Student: The target is an FeS cluster biogenesis domain-containing protein from Bacillota.

Target sequence: MVVPQVDLQVNLSEQALEYIKEHGGILTLDEAPQTGCCTNIVFIGAHSGKPEEEGYFGVKEQDEILIYYDPYVIKKDKHYEVVLEGILKWQTLRVY

Starting nanobody, numbered sequentially: QVQLVESGGGLVQPGGSLRLSCAASGFTDEIIRMAWFRQAPGKEREGVSWLKTYSGRTTYVDSVKDRFTISRHNANNTVYLQMNMLKPEDTAIYYCAALVYTDDYTYGDEFDYWGQGTQVTVSS

Predicted complex (target, then binder):
């Protein structure tokens, strides 16, 4: 079974980048949690820190951080945007 | 040709256990997710448990956490759902589903392959 070769194309907002640097300098792009409606659909999500199961993840150094990404979730020729949403201590990373 | 076949359903008393099996055959594309869904009478189908095949990571809906375990037998492309501490509200038709890899975002990441389902009835 061959791991897909994808070229991750991602932009980080200034606020997202600052947040990631303050939380260890590592970003993970992985499937989002399966909750609520649409549980038959897999969505992409973002969080700070390493993935729990990193063996299949691609790793890219960009903007002075490390980005782990699941090559089975990242789509060819898609540009991703990572932003910080929420206010104060209820902030979360989102990927679009 | 492509088939998902569930088995292992049946009638069990509250507190009992069942093990469901889902055998996948005929797939030429890489299966990257397998999952169990269920549909109780009069309700919409809901996801129960998900398995990321290439890493082994598992996810569960809150109502079955710590009672159900999804697992995979690598040698024969079979996925299991071990169901413990069964409750009447677990009564449903249980479906196996599979998602295959695509790198094209014009095709959704949606479970496109489904089994026929197996009935689980939890009743005293």

Tutor: Every structure and effect we discuss is computed, not measured.

Student: The first round changes the binder's Tyr54→Phe, Arg57→Ser and Leu99→Val. Tyr54 touches target Tyr56, Asp70 and Tyr72; Arg57 forms salt bridges with target Asp30, Glu31 and Glu53; Leu99 meets target Val42. Stronger or weaker?

Tutor: Much weaker, by prediction, with no reliable pose. Losing a hydroxyl and a positive charge beside acidic residues may be responsible.

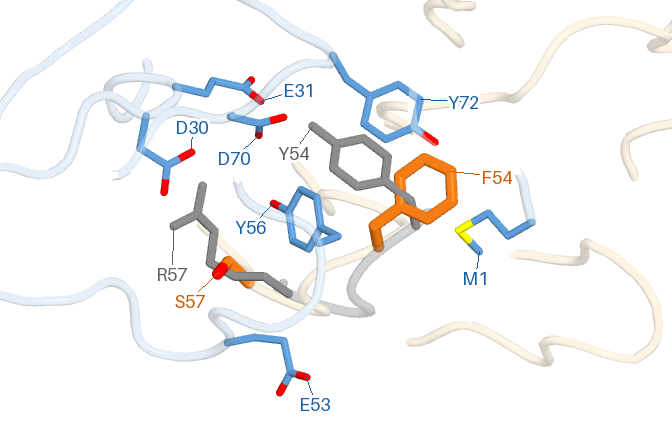
Tyr54→Phe and Arg57→Ser near target Asp30, Tyr56 and Asp70, with old side chains gray, new ones orange and target residues blue. These views use one predicted model apiece and draw its polar contacts as dashes; the text goes by what most predictions agree on, which may be fewer bonds.

Student: True or false: Ser55→Ile, Arg57→Ile and Phe111→Asn would boost affinity. Ser55 touches target Glu53 and Tyr56, Arg57 bridges the acids, and Phe111 bonds backbone to backbone with target Asn40.

Tutor: False; predicted affinity falls sharply. The binder shifts, and position 57's salt bridges and position 111's bond disappear. Isoleucine still touches target Glu53 but cannot complement its charge.

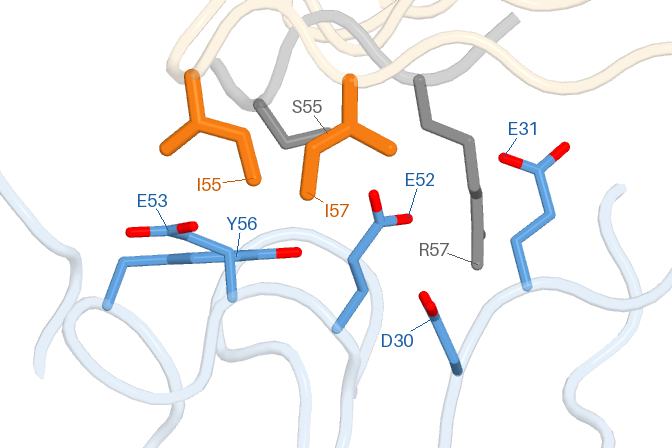
Arg57→Ile and Ser55→Ile near target Asp30, Glu53 and Tyr56.

Student: Are Ser55→Leu, Arg57→Tyr and Asp109→Pro expected to increase affinity? Besides those CDR2 contacts, this involves Asp109's salt bridge to target Lys75 and backbone bond to target Val42.

Tutor: No; a large decrease is expected, and no dependable pose emerges. Two charges go, and proline lacks a backbone NH, which might matter too.

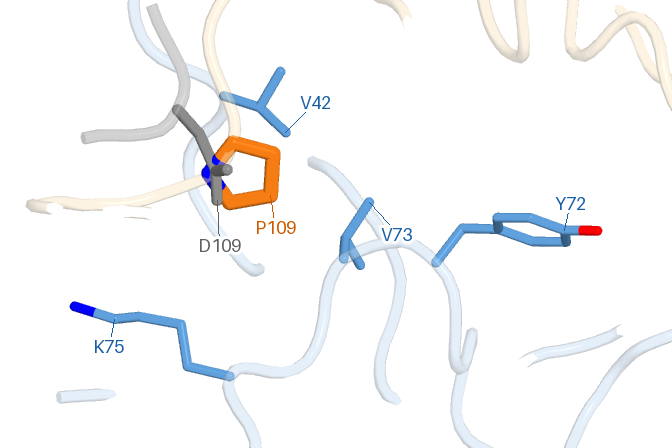
Asp109→Pro near target Val42 and Lys75.

Student: Rate Tyr54→Met, Tyr101→Leu and Asp109→Trp for affinity. Tyr54 hydrogen-bonds to target Asp70, Tyr101 rests against target Pro4 and Tyr72, and Asp109 pairs with target Lys75.

Tutor: Strongly negative, most likely. The placement is uncertain, but both rings flanking target Tyr72 are gone, a plausible cost.

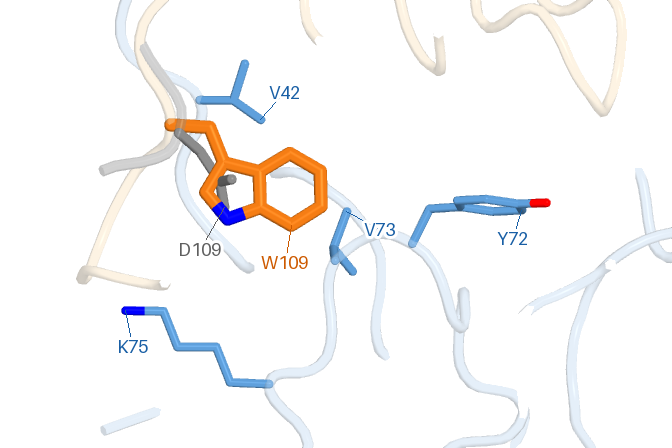
Asp109→Trp near target Val42 and Lys75.

Student: How would binding shift with Ile32→Val, Lys52→Arg and Tyr54→Arg? Ile32 and Tyr54 touch target Tyr72, while Lys52 bridges target Asp30, Glu53 and Asp70.

Tutor: It would likely weaken greatly, with no convincing pose. Nearby acids might seem to invite arginine, but it may fit poorly between the target's tyrosines.

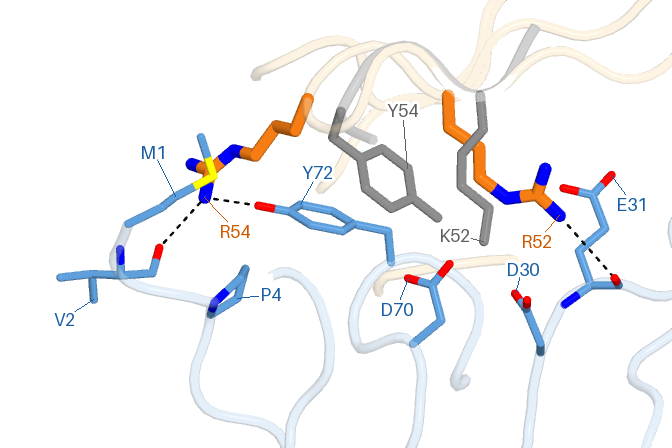
Lys52→Arg and Tyr54→Arg near target Asp30, Asp70 and Tyr72.

Student: Is Tyr54→Arg with Tyr101→Pro and Tyr105→Ser stronger or weaker than the incumbent? Tyr54 and Tyr101 contact target Tyr72, and Tyr105 contacts target Lys75.

Tutor: Far weaker in the prediction, which settles on no pose. Removing three rings probably sacrifices considerable packing surface.

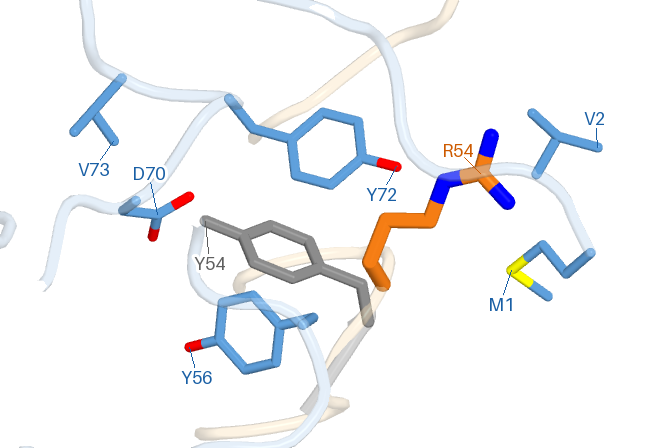
Tyr54→Arg near target Tyr56, Asp70 and Tyr72.

Student: True or false: Tyr101→His, Tyr105→Arg and Asp109→Val would raise affinity. Tyr101 touches target Pro4 and Tyr72; the other two meet target Lys75.

Tutor: False; modelled affinity goes down. His101 keeps target Tyr72 but loses Pro4, and Arg105 only grazes target Lys75. Val109 keeps the backbone bond without the salt bridge, and binder Glu30 leaves target Tyr72. These losses probably add up.

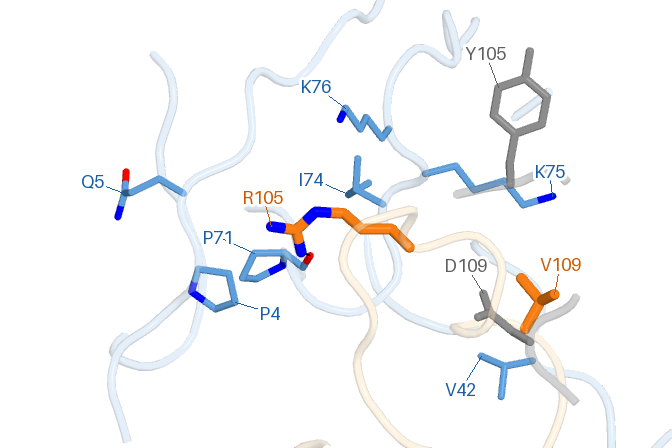
Asp109→Val and Tyr105→Arg near target Val42 and Lys75.

Student: Should we expect an increase from Tyr101→Ile, Asp104→Tyr and Tyr105→Trp? Tyr101 touches target Pro4 and Tyr72, Tyr105 touches target Lys75, and Asp104 has no stable partner.

Tutor: No; a steep decrease is expected, without a credible pose. Added bulk in CDR3 apparently cannot replace Tyr101's ring, though it could itself be the problem.

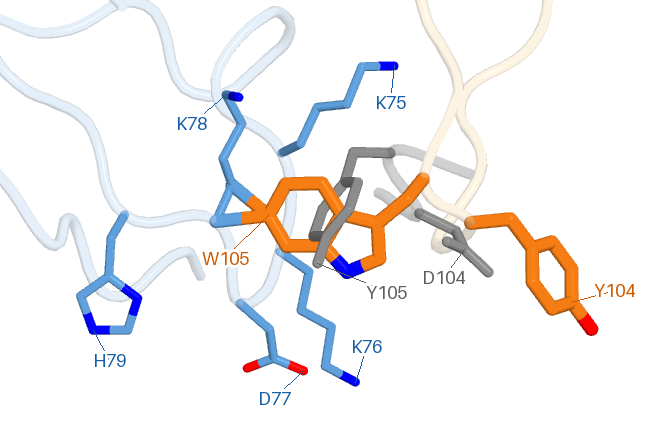
Tyr105→Trp and Asp104→Tyr near target Lys75 and Lys76.

Student: How do you rate Arg33→Gly, Tyr54→His and Arg57→Gln? Both arginines pair with target Glu31, and Tyr54 bonds to target Asp70.

Tutor: Very negative, most likely. No pose is trustworthy, but removing two positive charges facing an acidic patch is a reasonable explanation.

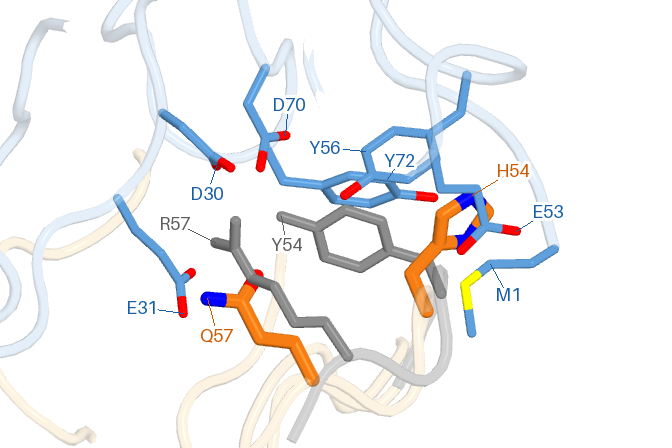
Tyr54→His and Arg57→Gln near target Asp30, Glu31 and Asp70.

Student: What happens to binding with Lys52→Gln, Tyr105→Arg and Asp109→Glu? Lys52 bridges target Asp30, Glu53 and Asp70, while Tyr105 and Asp109 contact target Lys75.

Tutor: It would probably strengthen, so this becomes the incumbent. The pose shifts: Arg105 lies along target Val6, Val73, Ile74 and Lys75, hydrogen-bonding to the backbones of Pro71 and Ile74. Gln52 gives up the salt bridges, Glu109 meets target Ile41, and binder Arg33 gains bonds to target Thr39 and Asn40. The new seating may explain the gain. Tyr105→Arg also appeared in a losing variant, so it cannot take the credit alone.

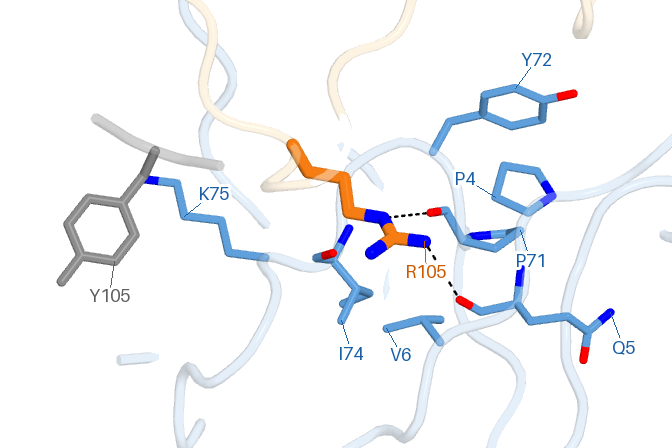
Tyr105→Arg near target Val6, Pro71 and Ile74, with the old binder overlaid on the new pose.

Student: On that incumbent, do Trp50→Leu, Asp103→Val and Asp104→Gln make a stronger or weaker binder? Trp50 touches target Gln34 and Cys38, Asp103 pairs with target Lys76, and Asp104 brushes target Lys75.

Tutor: Stronger, by prediction, and all three carry forward. Leu50 retains target Cys38, Val103 loses the salt bridge, and Gln104 has no lasting contact. Binder Tyr107 gains target Val73, but the contacts don't really explain the improvement.

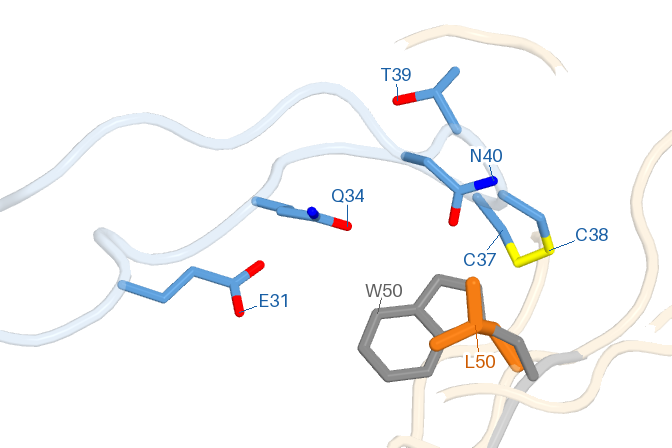
Trp50→Leu near target Gln34 and Cys38.

Student: True or false: Arg33→Lys, Leu50→Met and Tyr54→Val would improve affinity. Arg33 bonds to target Glu31, Thr39 and Asn40; Leu50 touches target Cys38; Tyr54 contacts target Tyr56, Asp70 and Tyr72.

Tutor: False; computed affinity drops heavily. Met50 keeps its contact, but Lys33 loses target Asn40 and Val54 loses target Asp70. Arginine's branched tip can bond to more partners than lysine's, and valine has no hydroxyl, so both changes are suspects.

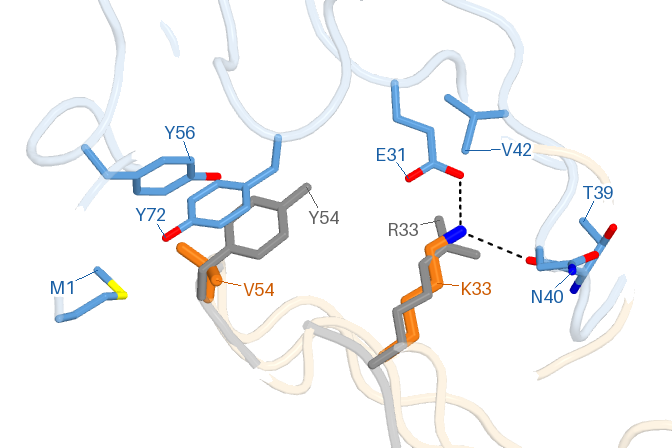
Arg33→Lys and Tyr54→Val near target Glu31, Asn40 and Tyr56.

Student: Are Ile32→Val, Tyr54→Arg and Arg105→Asp expected to help? Ile32 and Tyr54 touch target Tyr72, while Arg105 now lacks a steady partner.

Tutor: No; affinity is expected to fall substantially, and the pose is unresolved. Tyr54→Arg is common to three such results, suggesting a poor fit, though it never appears alone.

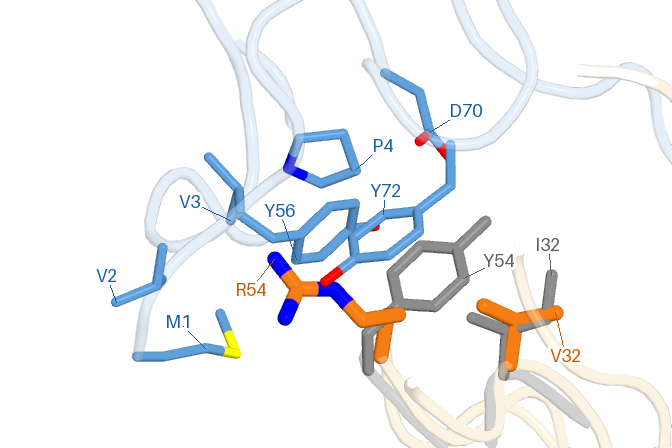
Tyr54→Arg and Ile32→Val near target Asp70 and Tyr72, overlaid on the incumbent's pose.

Student: Rate Tyr54→Phe, Arg57→Lys and Tyr107→Phe. Tyr54 bonds to target Asp70, and Arg57 to target Asp30 and Tyr56. Tyr107 lies against target Asn40, Val42 and Val73 and bonds to Tyr72's backbone.

Tutor: Strongly negative, most likely. Phe54 still sits against target Tyr56 and Tyr72 but loses Asp70. Phe107 retains only target Val42, and Lys57 scarcely reaches the acids. Keeping rings and charge seems insufficient when the hydrogen bonds go.

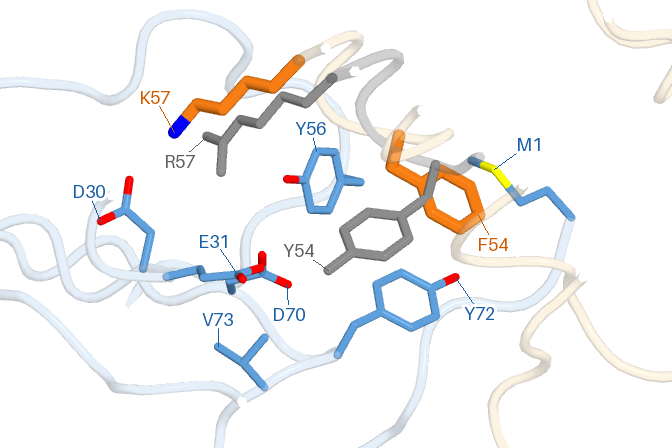
Tyr54→Phe and Arg57→Lys near target Asp30, Tyr56 and Asp70.

Student: How would Leu50→Ile, Tyr54→Trp and Leu99→Phe shift binding? The old residues touch target Cys38, the Tyr56–Asp70–Tyr72 cluster and Asn40, respectively.

Tutor: It would likely weaken severely. With no reliable pose, crowding by the larger side chains is only a guess.

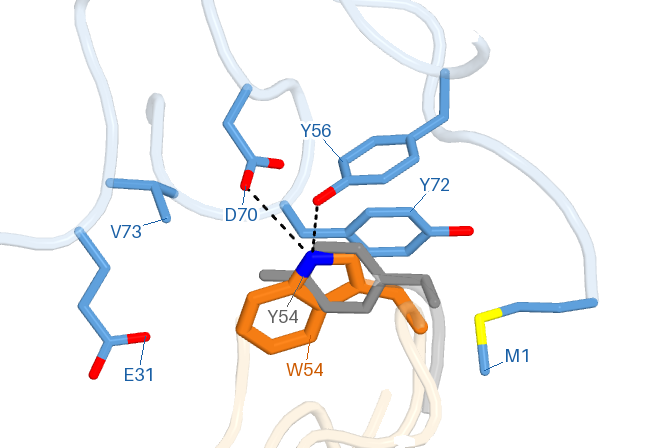
Tyr54→Trp near target Tyr56, Asp70 and Tyr72.

Student: Stronger or weaker with Gln52→Gly, Tyr101→Glu and Tyr107→Val? Gln52 now bonds to target Glu31, and both tyrosines contact target Tyr72.

Tutor: Much weaker, as predicted, and the placement is unclear. Two rings and a hydrogen-bonding amide vanish, and glutamate probably suits the surface by target Pro4 poorly.

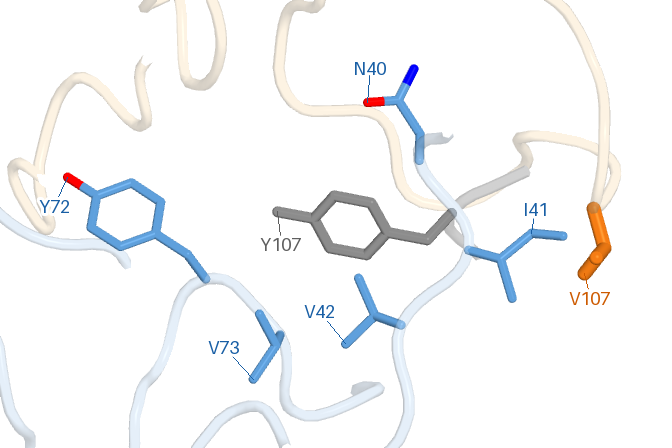
Tyr107→Val near target Asn40, Val42 and Val73, overlaid on the incumbent's pose.

Student: True or false: Arg33→Tyr, Gly108→Met and Glu110→Asn would boost affinity. All three old residues bond to target Asn40, the latter two through their backbones.

Tutor: False; predicted affinity plunges, leaving no clear pose. Tyrosine cannot form the salt bridge to target Glu31, and replacing glycine may distort the loop.

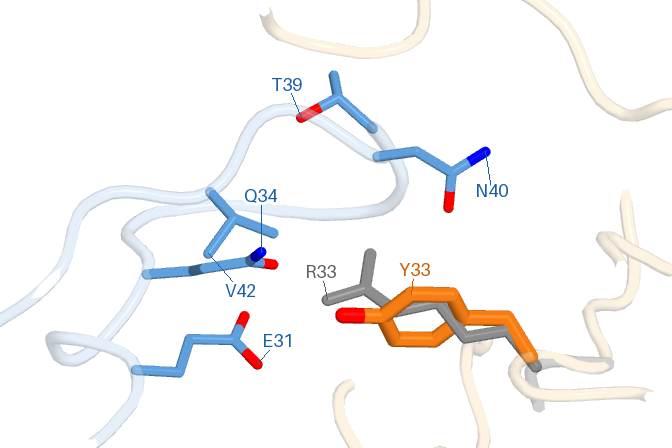
Arg33→Tyr near target Glu31, Thr39 and Asn40, overlaid on the incumbent's pose.

Student: Is an increase expected from Arg57→His, Tyr101→Met and Phe111→His? Arg57 pairs with target Asp30, Tyr101 touches target Pro4 and Tyr72, and Phe111 touches target Asn40.

Tutor: No; a large decrease is expected, without a convincing pose. Histidine is shorter than arginine and mostly neutral, while methionine lacks a flat face, so both charge pairing and packing may suffer.

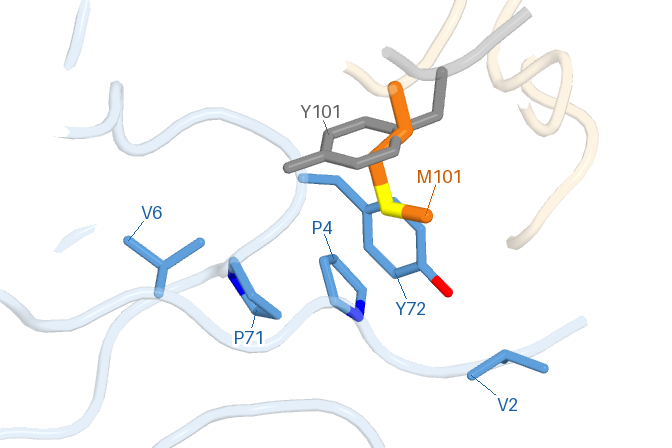
Tyr101→Met near target Pro4 and Tyr72.

Student: How do you rate Arg33→Leu, Tyr54→Phe and Arg57→Lys? Those positions currently bond to target Glu31, Asp70 and Asp30, respectively.

Tutor: Very negative, most likely, with no dependable pose. Each change removes or alters a group that engages a target acid, which plausibly explains it.

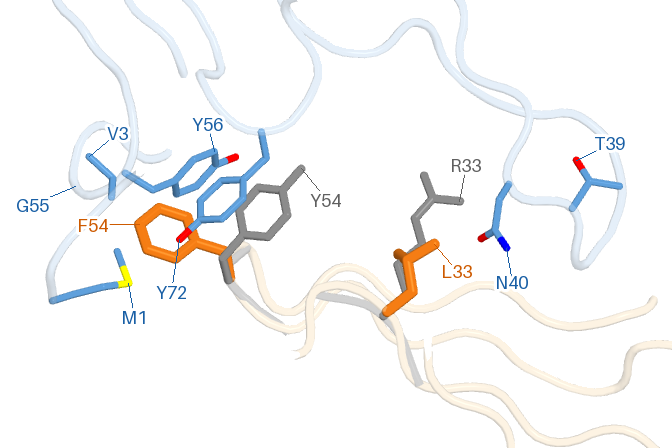
Tyr54→Phe and Arg33→Leu near target Asn40, Tyr56 and Tyr72, overlaid on the incumbent's pose.

Student: Which design comes out best?

Tutor: The one carrying Trp50→Leu, Lys52→Gln, Asp103→Val, Asp104→Gln, Tyr105→Arg and Asp109→Glu. It is predicted to bind better than the start, with moderate confidence in its interface.

Final sequence: QVQLVESGGGLVQPGGSLRLSCAASGFTDEIIRMAWFRQAPGKEREGVSLLQTYSGRTTYVDSVKDRFTISRHNANNTVYLQMNMLKPEDTAIYYCAALVYTVQRTYGEEFDYWGQGTQVTVSS

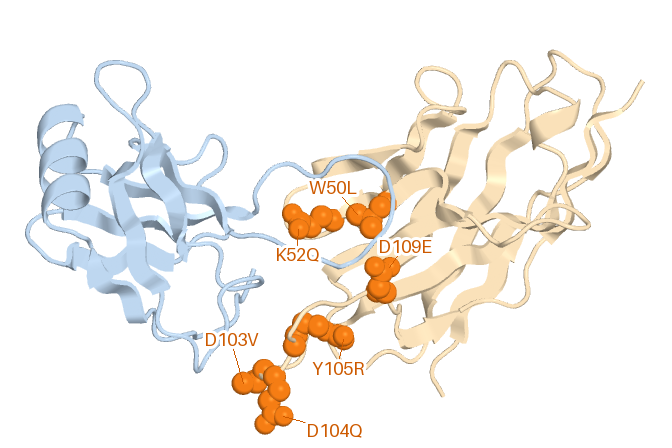
The final complex, with the target pale blue, the binder pale orange and changed side chains as orange spheres.

Student: So what does this target want?

Tutor: The predictions favor binder tyrosines around target Tyr72: Tyr54 reaching target Asp70, Tyr101 against target Pro4, and Tyr107 across target Val42 and Val73. Binder Glu30 and Ile32 complete that patch. They favor arginines at binder positions 33 and 57, facing target Glu31 and Asp30 and offering extra hydrogen bonds. Target Asn40 is held by binder Arg33, Leu99, Phe111 and the backbones of Gly108 and Glu110.

Not every salt bridge appears necessary, since those from binder positions 52, 103 and 109 disappear as the design improves, and leucine suffices at 50. The predictions argue against replacing those three tyrosines or two arginines, even with phenylalanine or lysine. Because changes always come in threes, each position's individual importance remains an inference.